# Substitutions in a nanobody against a Sphingomonas TonB C-terminal domain-containing protein

Target, a TonB C-terminal domain-containing protein from Sphingomonas: MMIAALLLVGQALPMTPPSDWEPLPHLRLPPSATVPPQFAEFVRNEVREARCTLPKENVALELAVLVGANGRVRRIVPRAIGCPTVEQFAAGIVLRAARDAVRPPAVDTWYQTSVALPRP

Starting nanobody: QWQLVESGGGLVQAGGSLRLSCTASGFTVSQYPTGWYRQTAGNEREWVAFIKIFGGLNYADSVKGRFTISRDNAKNTVYLQMNSLKPEDTAVYYCAALDLEEDGKWHWGQGTPVTVSS

In silico complex, binder last:
Amino acid sequence: MMIAALLLVGQALPMTPPSDWEPLPHLRLPPSATVPPQFAEFVRNEVREARCTLPKENVALELAVLVGANGRVRRIVPRAIGCPTVEQFAAGIVLRAARDAVRPPAVDTWYQTSVALPRP
Amino acid sequence: QWQLVESGGGLVQAGGSLRLSCTASGFTVSQYPTGWYRQTAGNEREWVAFIKIFGGLNYADSVKGRFTISRDNAKNTVYLQMNSLKPEDTAVYYCAALDLEEDGKWHWGQGTPVTVSS
Repeated sequence: MMIAALLLVGQALPMTPPSDWEPLPHLRLPPSATVPPQFAEFVRNEVREARCTLPKENVALELAVLVGANGRVRRIVPRAIGCPTVEQFAAGIVLRAARDAVRPPAVDTWYQTSVALPRP
Repeated sequence: QWQLVESGGGLVQAGGSLRLSCTASGFTVSQYPTGWYRQTAGNEREWVAFIKIFGGLNYADSVKGRFTISRDNAKNTVYLQMNSLKPEDTAVYYCAALDLEEDGKWHWGQGTPVTVSS
């Protein structure tokens, strides 16, 4: 990755989140505005149709979010929970909620956030 | 309005190959999760493969190594290359896209039938 000087360091950073999400800053989103009423029904249908099984202990789906220095979301990586369709819906919720709502960081920055999962 | 139109289905012998196409209008396929489901007679619709938000790929275990999903952004088209086909792959194949602007609604194509003869 030894690209010309310090000017390219941020641009050469990998587009995968760190392995440990615990130290990532939390992305502040309005929680009540970010979860559409259809999400709980979507999740229940995916489980009902046997397309996935939700872990019993999980009450939220974690996501890592790369926000560029211009305030735009560049990548969203949901925690793999065995429900790829639900993971994508949750990524969409975060992407829509973050649109025009994230204070630009000084450099491209990974954040953590979560989306509440419905209880069975 | 979002539309998805599948083509490329047909009759093929076991061990053969077939390429399905799904052309989208009303949205840009690279911006939304888009992929393929299938439905066999008397069964529920199951996902087969899709391209995730920001470009990663998912495959059902039953098709890994045999099917390849791809897209051509210039043609706004998603493909399913199906190799080493088995009679168990006989189904109606549906293109689907997740409309992230409409609170997570899936949009479906009309379906294209695939029959794999033994």

The site is largely helical, centred on target residues P84 to R96 and flanked by Q38, F42, the V73 to I76 strand and loop residues R51 and R99. The nanobody meets it mainly through its CDR2 and CDR3 loops, with some framework contacts. Numbering is sequential along each chain and follows no antibody scheme. All structures and binding outcomes here are computed, not measured.

## 1. K52S

The K52S change hurts predicted binding. Binder K52, in CDR2, lies against target Q88, and the serine candidate cannot be placed reliably on the target. Serine is probably too short to supply the same packing. The starting design remains the parent sequence, the best so far.

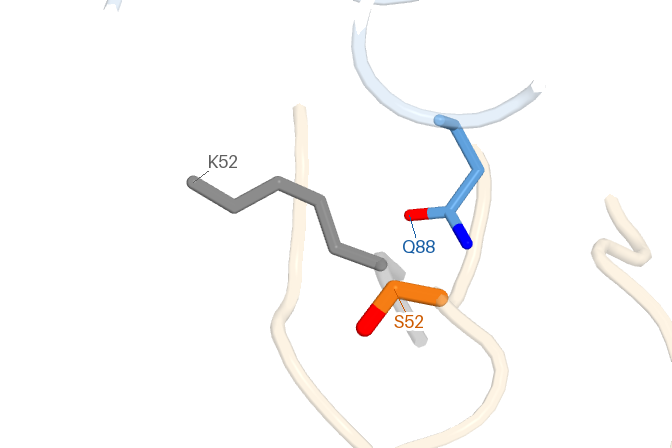
K52S beside target Q88, with the old side chain in gray, the new in orange and target residues in blue. In every panel, a dashed line is a polar contact in that particular model; the text counts only contacts that most of the models share.

## 2. P33H

With P33H, the nanobody is predicted to bind more loosely. Binder P33, in CDR1, only grazes target Q88, and histidine leaves the binding geometry uncertain. So light a contact suggests that proline matters more for loop shape.

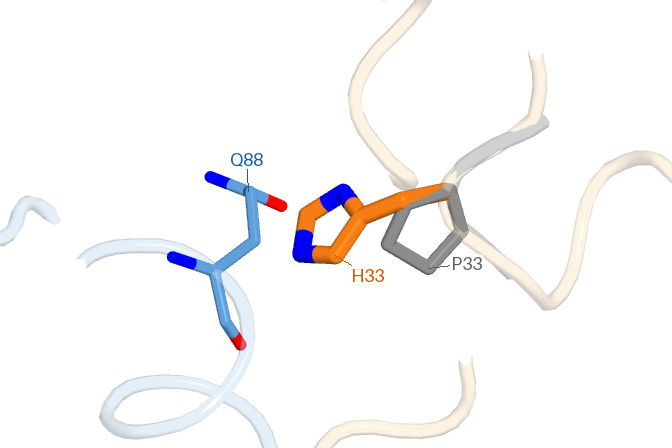
P33H laid onto the parent's pose, near target Q88.

## 3. F54Y

In the model, F54Y appears to compromise binding. Binder F54, in CDR2, rests on target strand residues V73, R74, R75 and I76. The tyrosine candidate has no dependable pose, perhaps because its hydroxyl would be buried without a partner.

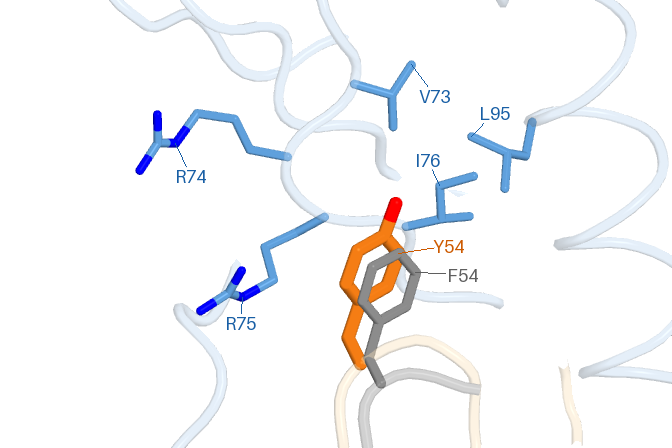
F54Y with target V73 to I76 and L95.

## 4. I53L

The I53L change greatly helps predicted binding. At this CDR2 position, leucine keeps the backbone hydrogen bond to target Q88 and the packing against A91, but loses isoleucine's contact with L95. The contacts do not explain the gain; moving the side-chain branch away from the backbone may suit the loop. This candidate becomes the parent sequence.

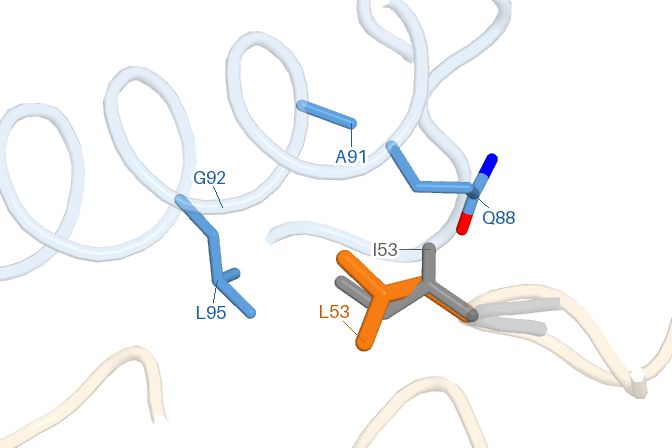
I53L with target Q88, A91, G92 and L95.

## 5. F54G

Once F54G is introduced, the nanobody is expected to bind far more loosely. Glycine removes the ring that covers target R74, R75 and I76, and no reliable complex emerges. Together with the tyrosine result, this suggests that the strand favors a large, wholly nonpolar partner.

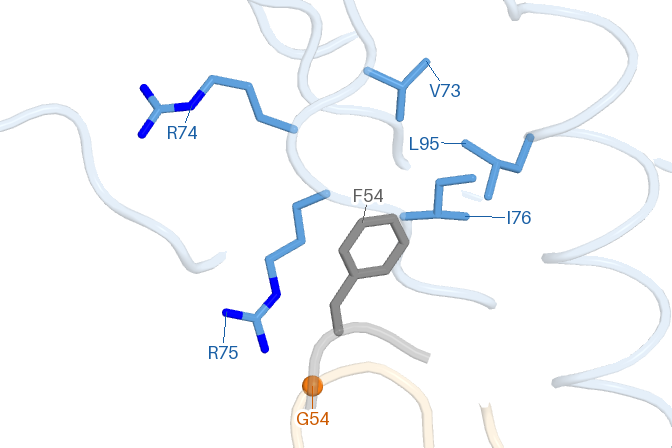
F54G with target V73 to I76 and L95.

## 6. F50W

As computed, F50W appears to weaken binding. Binder F50, in CDR2, sits against target P84, T85 and Q88, whereas tryptophan retains only T85 and Q88. The larger ring probably fits this end of the helix less well.

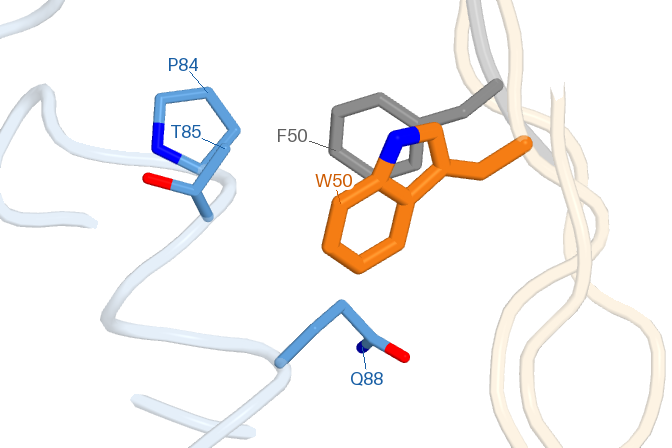
F50W with target P84, T85 and Q88.

## 7. P33A

The P33A change severely hurts predicted binding. Alanine brushes target Q88 just as proline does, so the contacts offer no explanation. Since both a small and a large replacement fare worse, proline's constraint on the backbone is plausibly what matters.

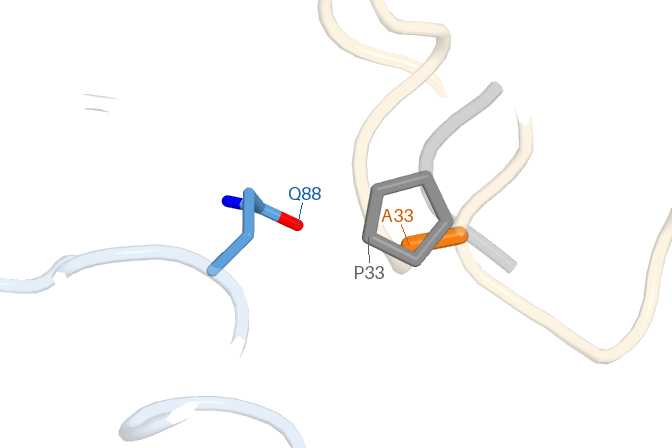
P33A beside target Q88.

## 8. L53V

With L53V, the nanobody is predicted to bind much more loosely. Binder L53 contacts target A91 and makes a backbone hydrogen bond to Q88, while the valine candidate has no trustworthy placement. Valine is shorter and, like isoleucine, branches next to the backbone; either feature may count against it.

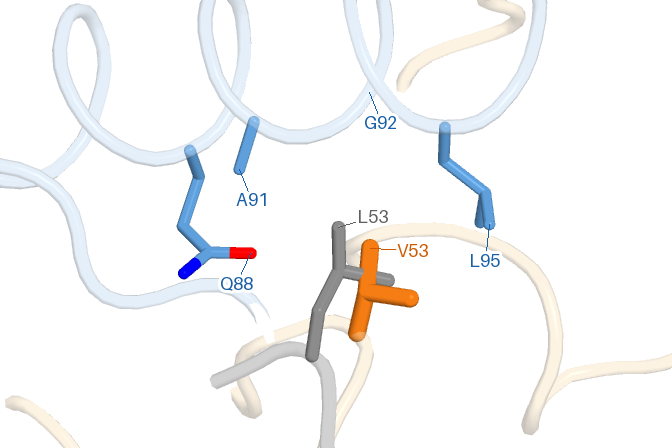
L53V with target Q88, A91, G92 and L95.

## 9. D103S

In the model, D103S appears to be neutral. Binder D103, in CDR3, forms a backbone hydrogen bond with target Q38, which serine scarcely reaches. That bond seems to contribute little here, and the parent sequence keeps aspartate.

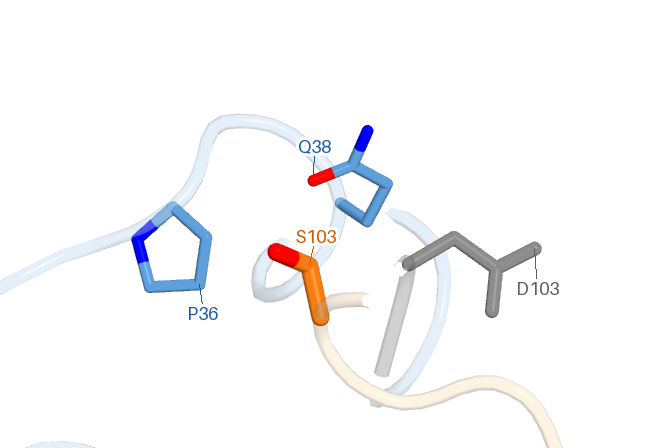
D103S with target P36 and Q38.

## 10. E101Y and E102D

The paired E101Y and E102D changes hurt predicted binding. In CDR3, position 101 trades a salt bridge with target R99 for packing against R96, and position 102 loses its faint contact with target Q38. Binder L100 also loses its backbone hydrogen bond to target R96. The missing charge pair is a plausible cause, but neither substitution is tested alone.

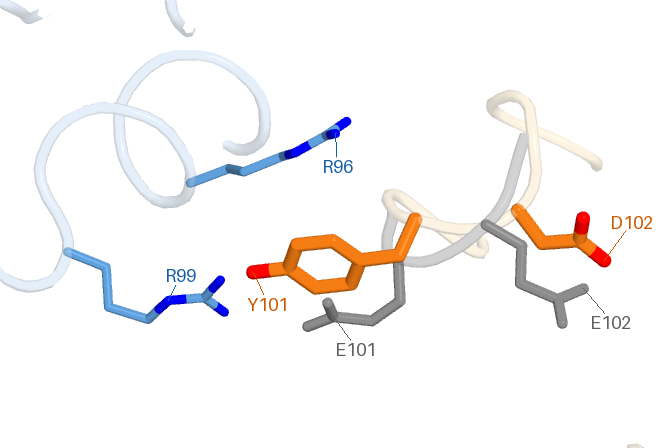
E101Y and E102D with target R96 and R99.

## 11. N58Y and D103Q

With N58Y and D103Q together, the nanobody is predicted to bind more tightly. In CDR2, Y58 packs against target P84, which asparagine only skims, while binder Q103 preserves the backbone hydrogen bond to target Q38. In the framework, R45 gains a salt bridge with target E49, binder E44 leaves that like-charged residue, and binder W47 loses contact with target P84.

Aromatic rings often stack well on proline, and the charge pairing looks more favorable, but the gain cannot be assigned to either substitution. Both enter the parent sequence.

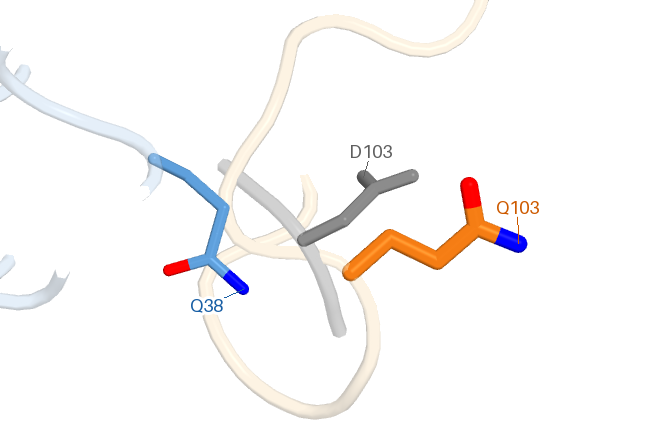
D103Q beside target Q38.

## 12. L100N

As computed, L100N appears to compromise binding severely. Binder L100, in CDR3, lies on target F89 and G92 and makes a backbone hydrogen bond to R96. With asparagine the pose shifts: N100 meets target L27 and hydrogen bonds to the backbone of target A101, while binder W106 leaves target T85. A polar amide probably suits the original nonpolar patch poorly.

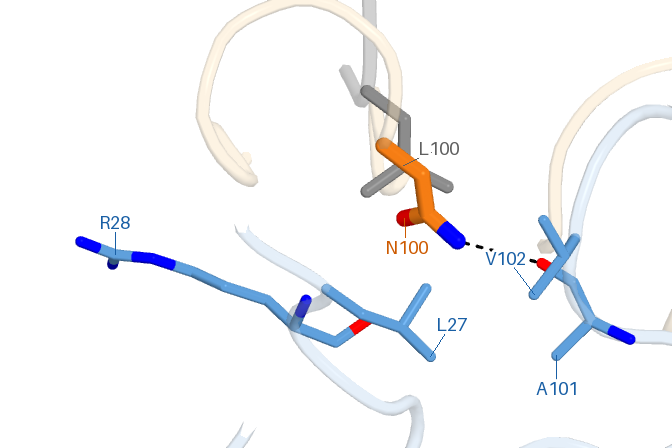
L100N, with the parent laid onto the new pose, near target L27, R28, A101 and V102.

## 13. L53E

The L53E change greatly hurts predicted binding. Leucine's contacts with target Q88 and A91 give way to an uncertain complex. Placing a carboxylate against the methyl group of A91 would likely cost hydration with little in return.

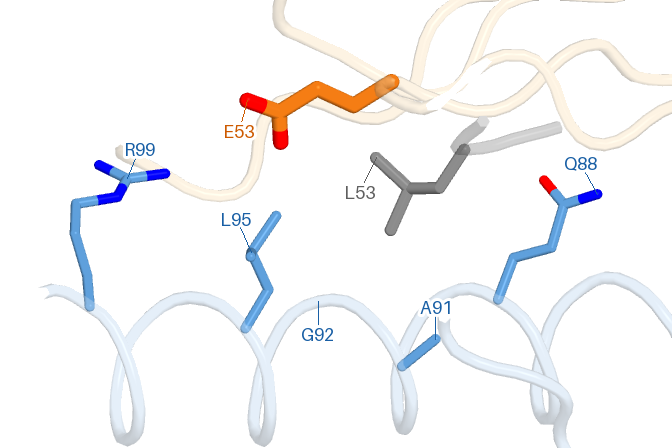
L53E with target Q88, A91, G92, L95 and R99.

## 14. F50Y and Q103T

Once F50Y and Q103T are introduced, the nanobody is expected to bind more loosely. Binder Y50 hydrogen bonds to the backbone of target P84 and still meets Q88, but gives up packing against P84 and T85. Binder T103 loses the backbone bond to target Q38.

Elsewhere, binder E101 gains a salt bridge with target R96, and binder E102 a backbone bond with target Q38. These polar contacts apparently fail to offset the losses, though the effects of the two substitutions cannot be separated.

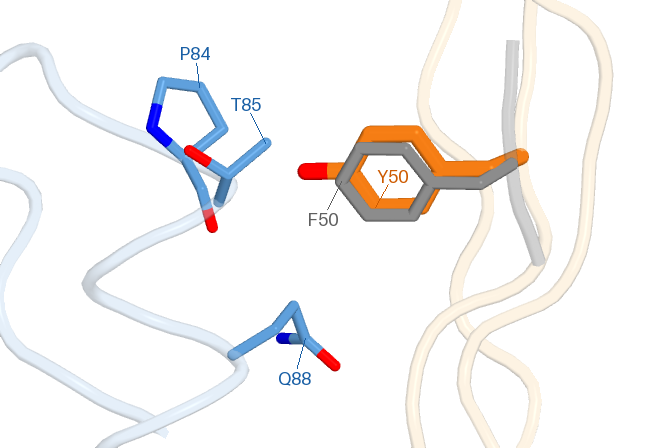
F50Y with target P84, T85 and Q88.

## 15. L100F

In the model, L100F appears to boost binding. Phenylalanine keeps the packing against target F89 and G92, although the backbone bond to R96 disappears, and binder L98 gains contact with target Q88. Glycine leaves an open spot on the helix that a flat ring may cover well, especially beside another aromatic residue. L100F joins the parent sequence.

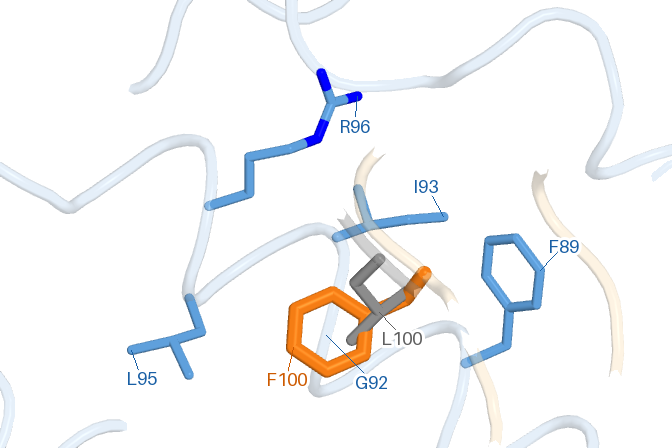
L100F with target F89, G92, I93, L95 and R96.

## 16. G104M

The G104M change is neutral for predicted binding. Binder G104, in CDR3, lightly touches target Q38, F42 and F89, whereas methionine packs against P36, Q38 and F89. Binder W47 gains a hydrogen bond to target E46, and binder F100 reaches target L95. However, binder Y37 loses its hydrogen bond and packing with target R51, and binder L98 leaves target F42. Gains and losses may cancel, and glycine is retained.

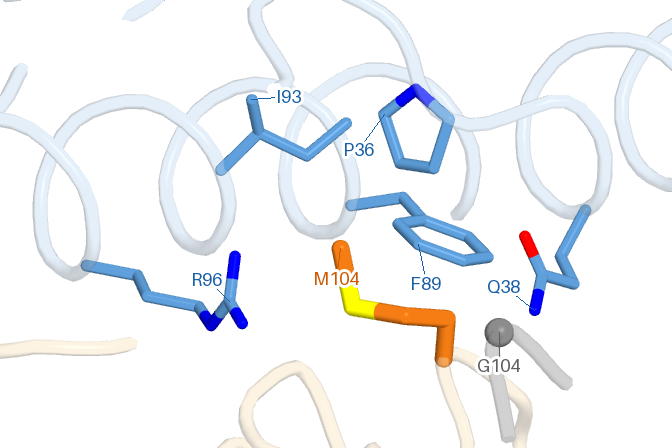
G104M with target P36, Q38, F89, I93 and R96.

## 17. L98F

With L98F, the nanobody is predicted to bind more loosely. Binder L98, in CDR3, spans target F42, Q88 and F89, but phenylalanine keeps only F89. Binder F100 exchanges target F89 for L95, and binder F50 loses target T85. The bulkier ring seems to disturb neighboring contacts.

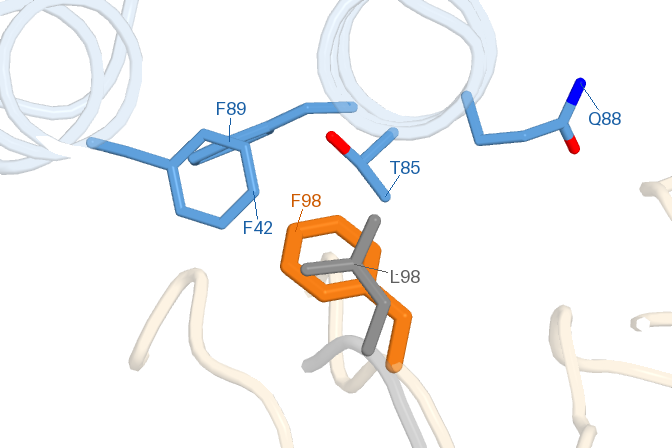
L98F with target F42, T85, Q88 and F89.

## The highest-ranked design

The best candidate carries I53L, N58Y, L100F and D103Q, and its predicted binding is far better than that of the starting nanobody.

Its sequence: QWQLVESGGGLVQAGGSLRLSCTASGFTVSQYPTGWYRQTAGNEREWVAFIKLFGGLYYADSVKGRFTISRDNAKNTVYLQMNSLKPEDTAVYYCAALDFEEQGKWHWGQGTPVTVSS

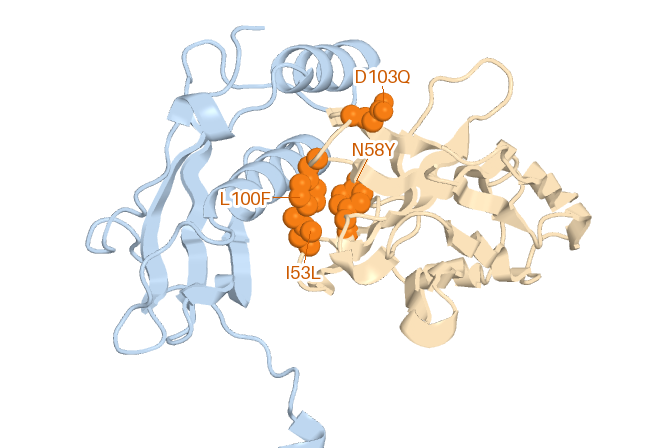
The final complex, with the target in pale blue, the binder in pale orange and side chains that differ from the start as orange spheres.

## What the target favors

The predictions favor closely fitted nonpolar side chains along the target's P84 to R96 helical stretch. Binder F50 covers target P84, T85 and Q88; binder L53 meets target A91 and L95; and binder L98 and F100 share target F89. Binder F54 extends this surface onto the neighboring strand. Size preferences are local: phenylalanine outranks leucine at 100, but the order reverses at 98.

Around this core, the predictions favor keeping binder P33 and K52 beside target Q88, and probably an acidic residue at 101 facing target R99. Binder Y58 and Q103 are supported only as a pair. Serine at 103 and methionine at 104 are tolerated without predicted benefit.

The modelled results argue against short, beta-branched or acidic side chains at binder position 53, glycine or tyrosine at 54, tryptophan at 50 and a small polar residue at 100. On this target, added hydrogen bonds do not appear to make up for lost nonpolar packing.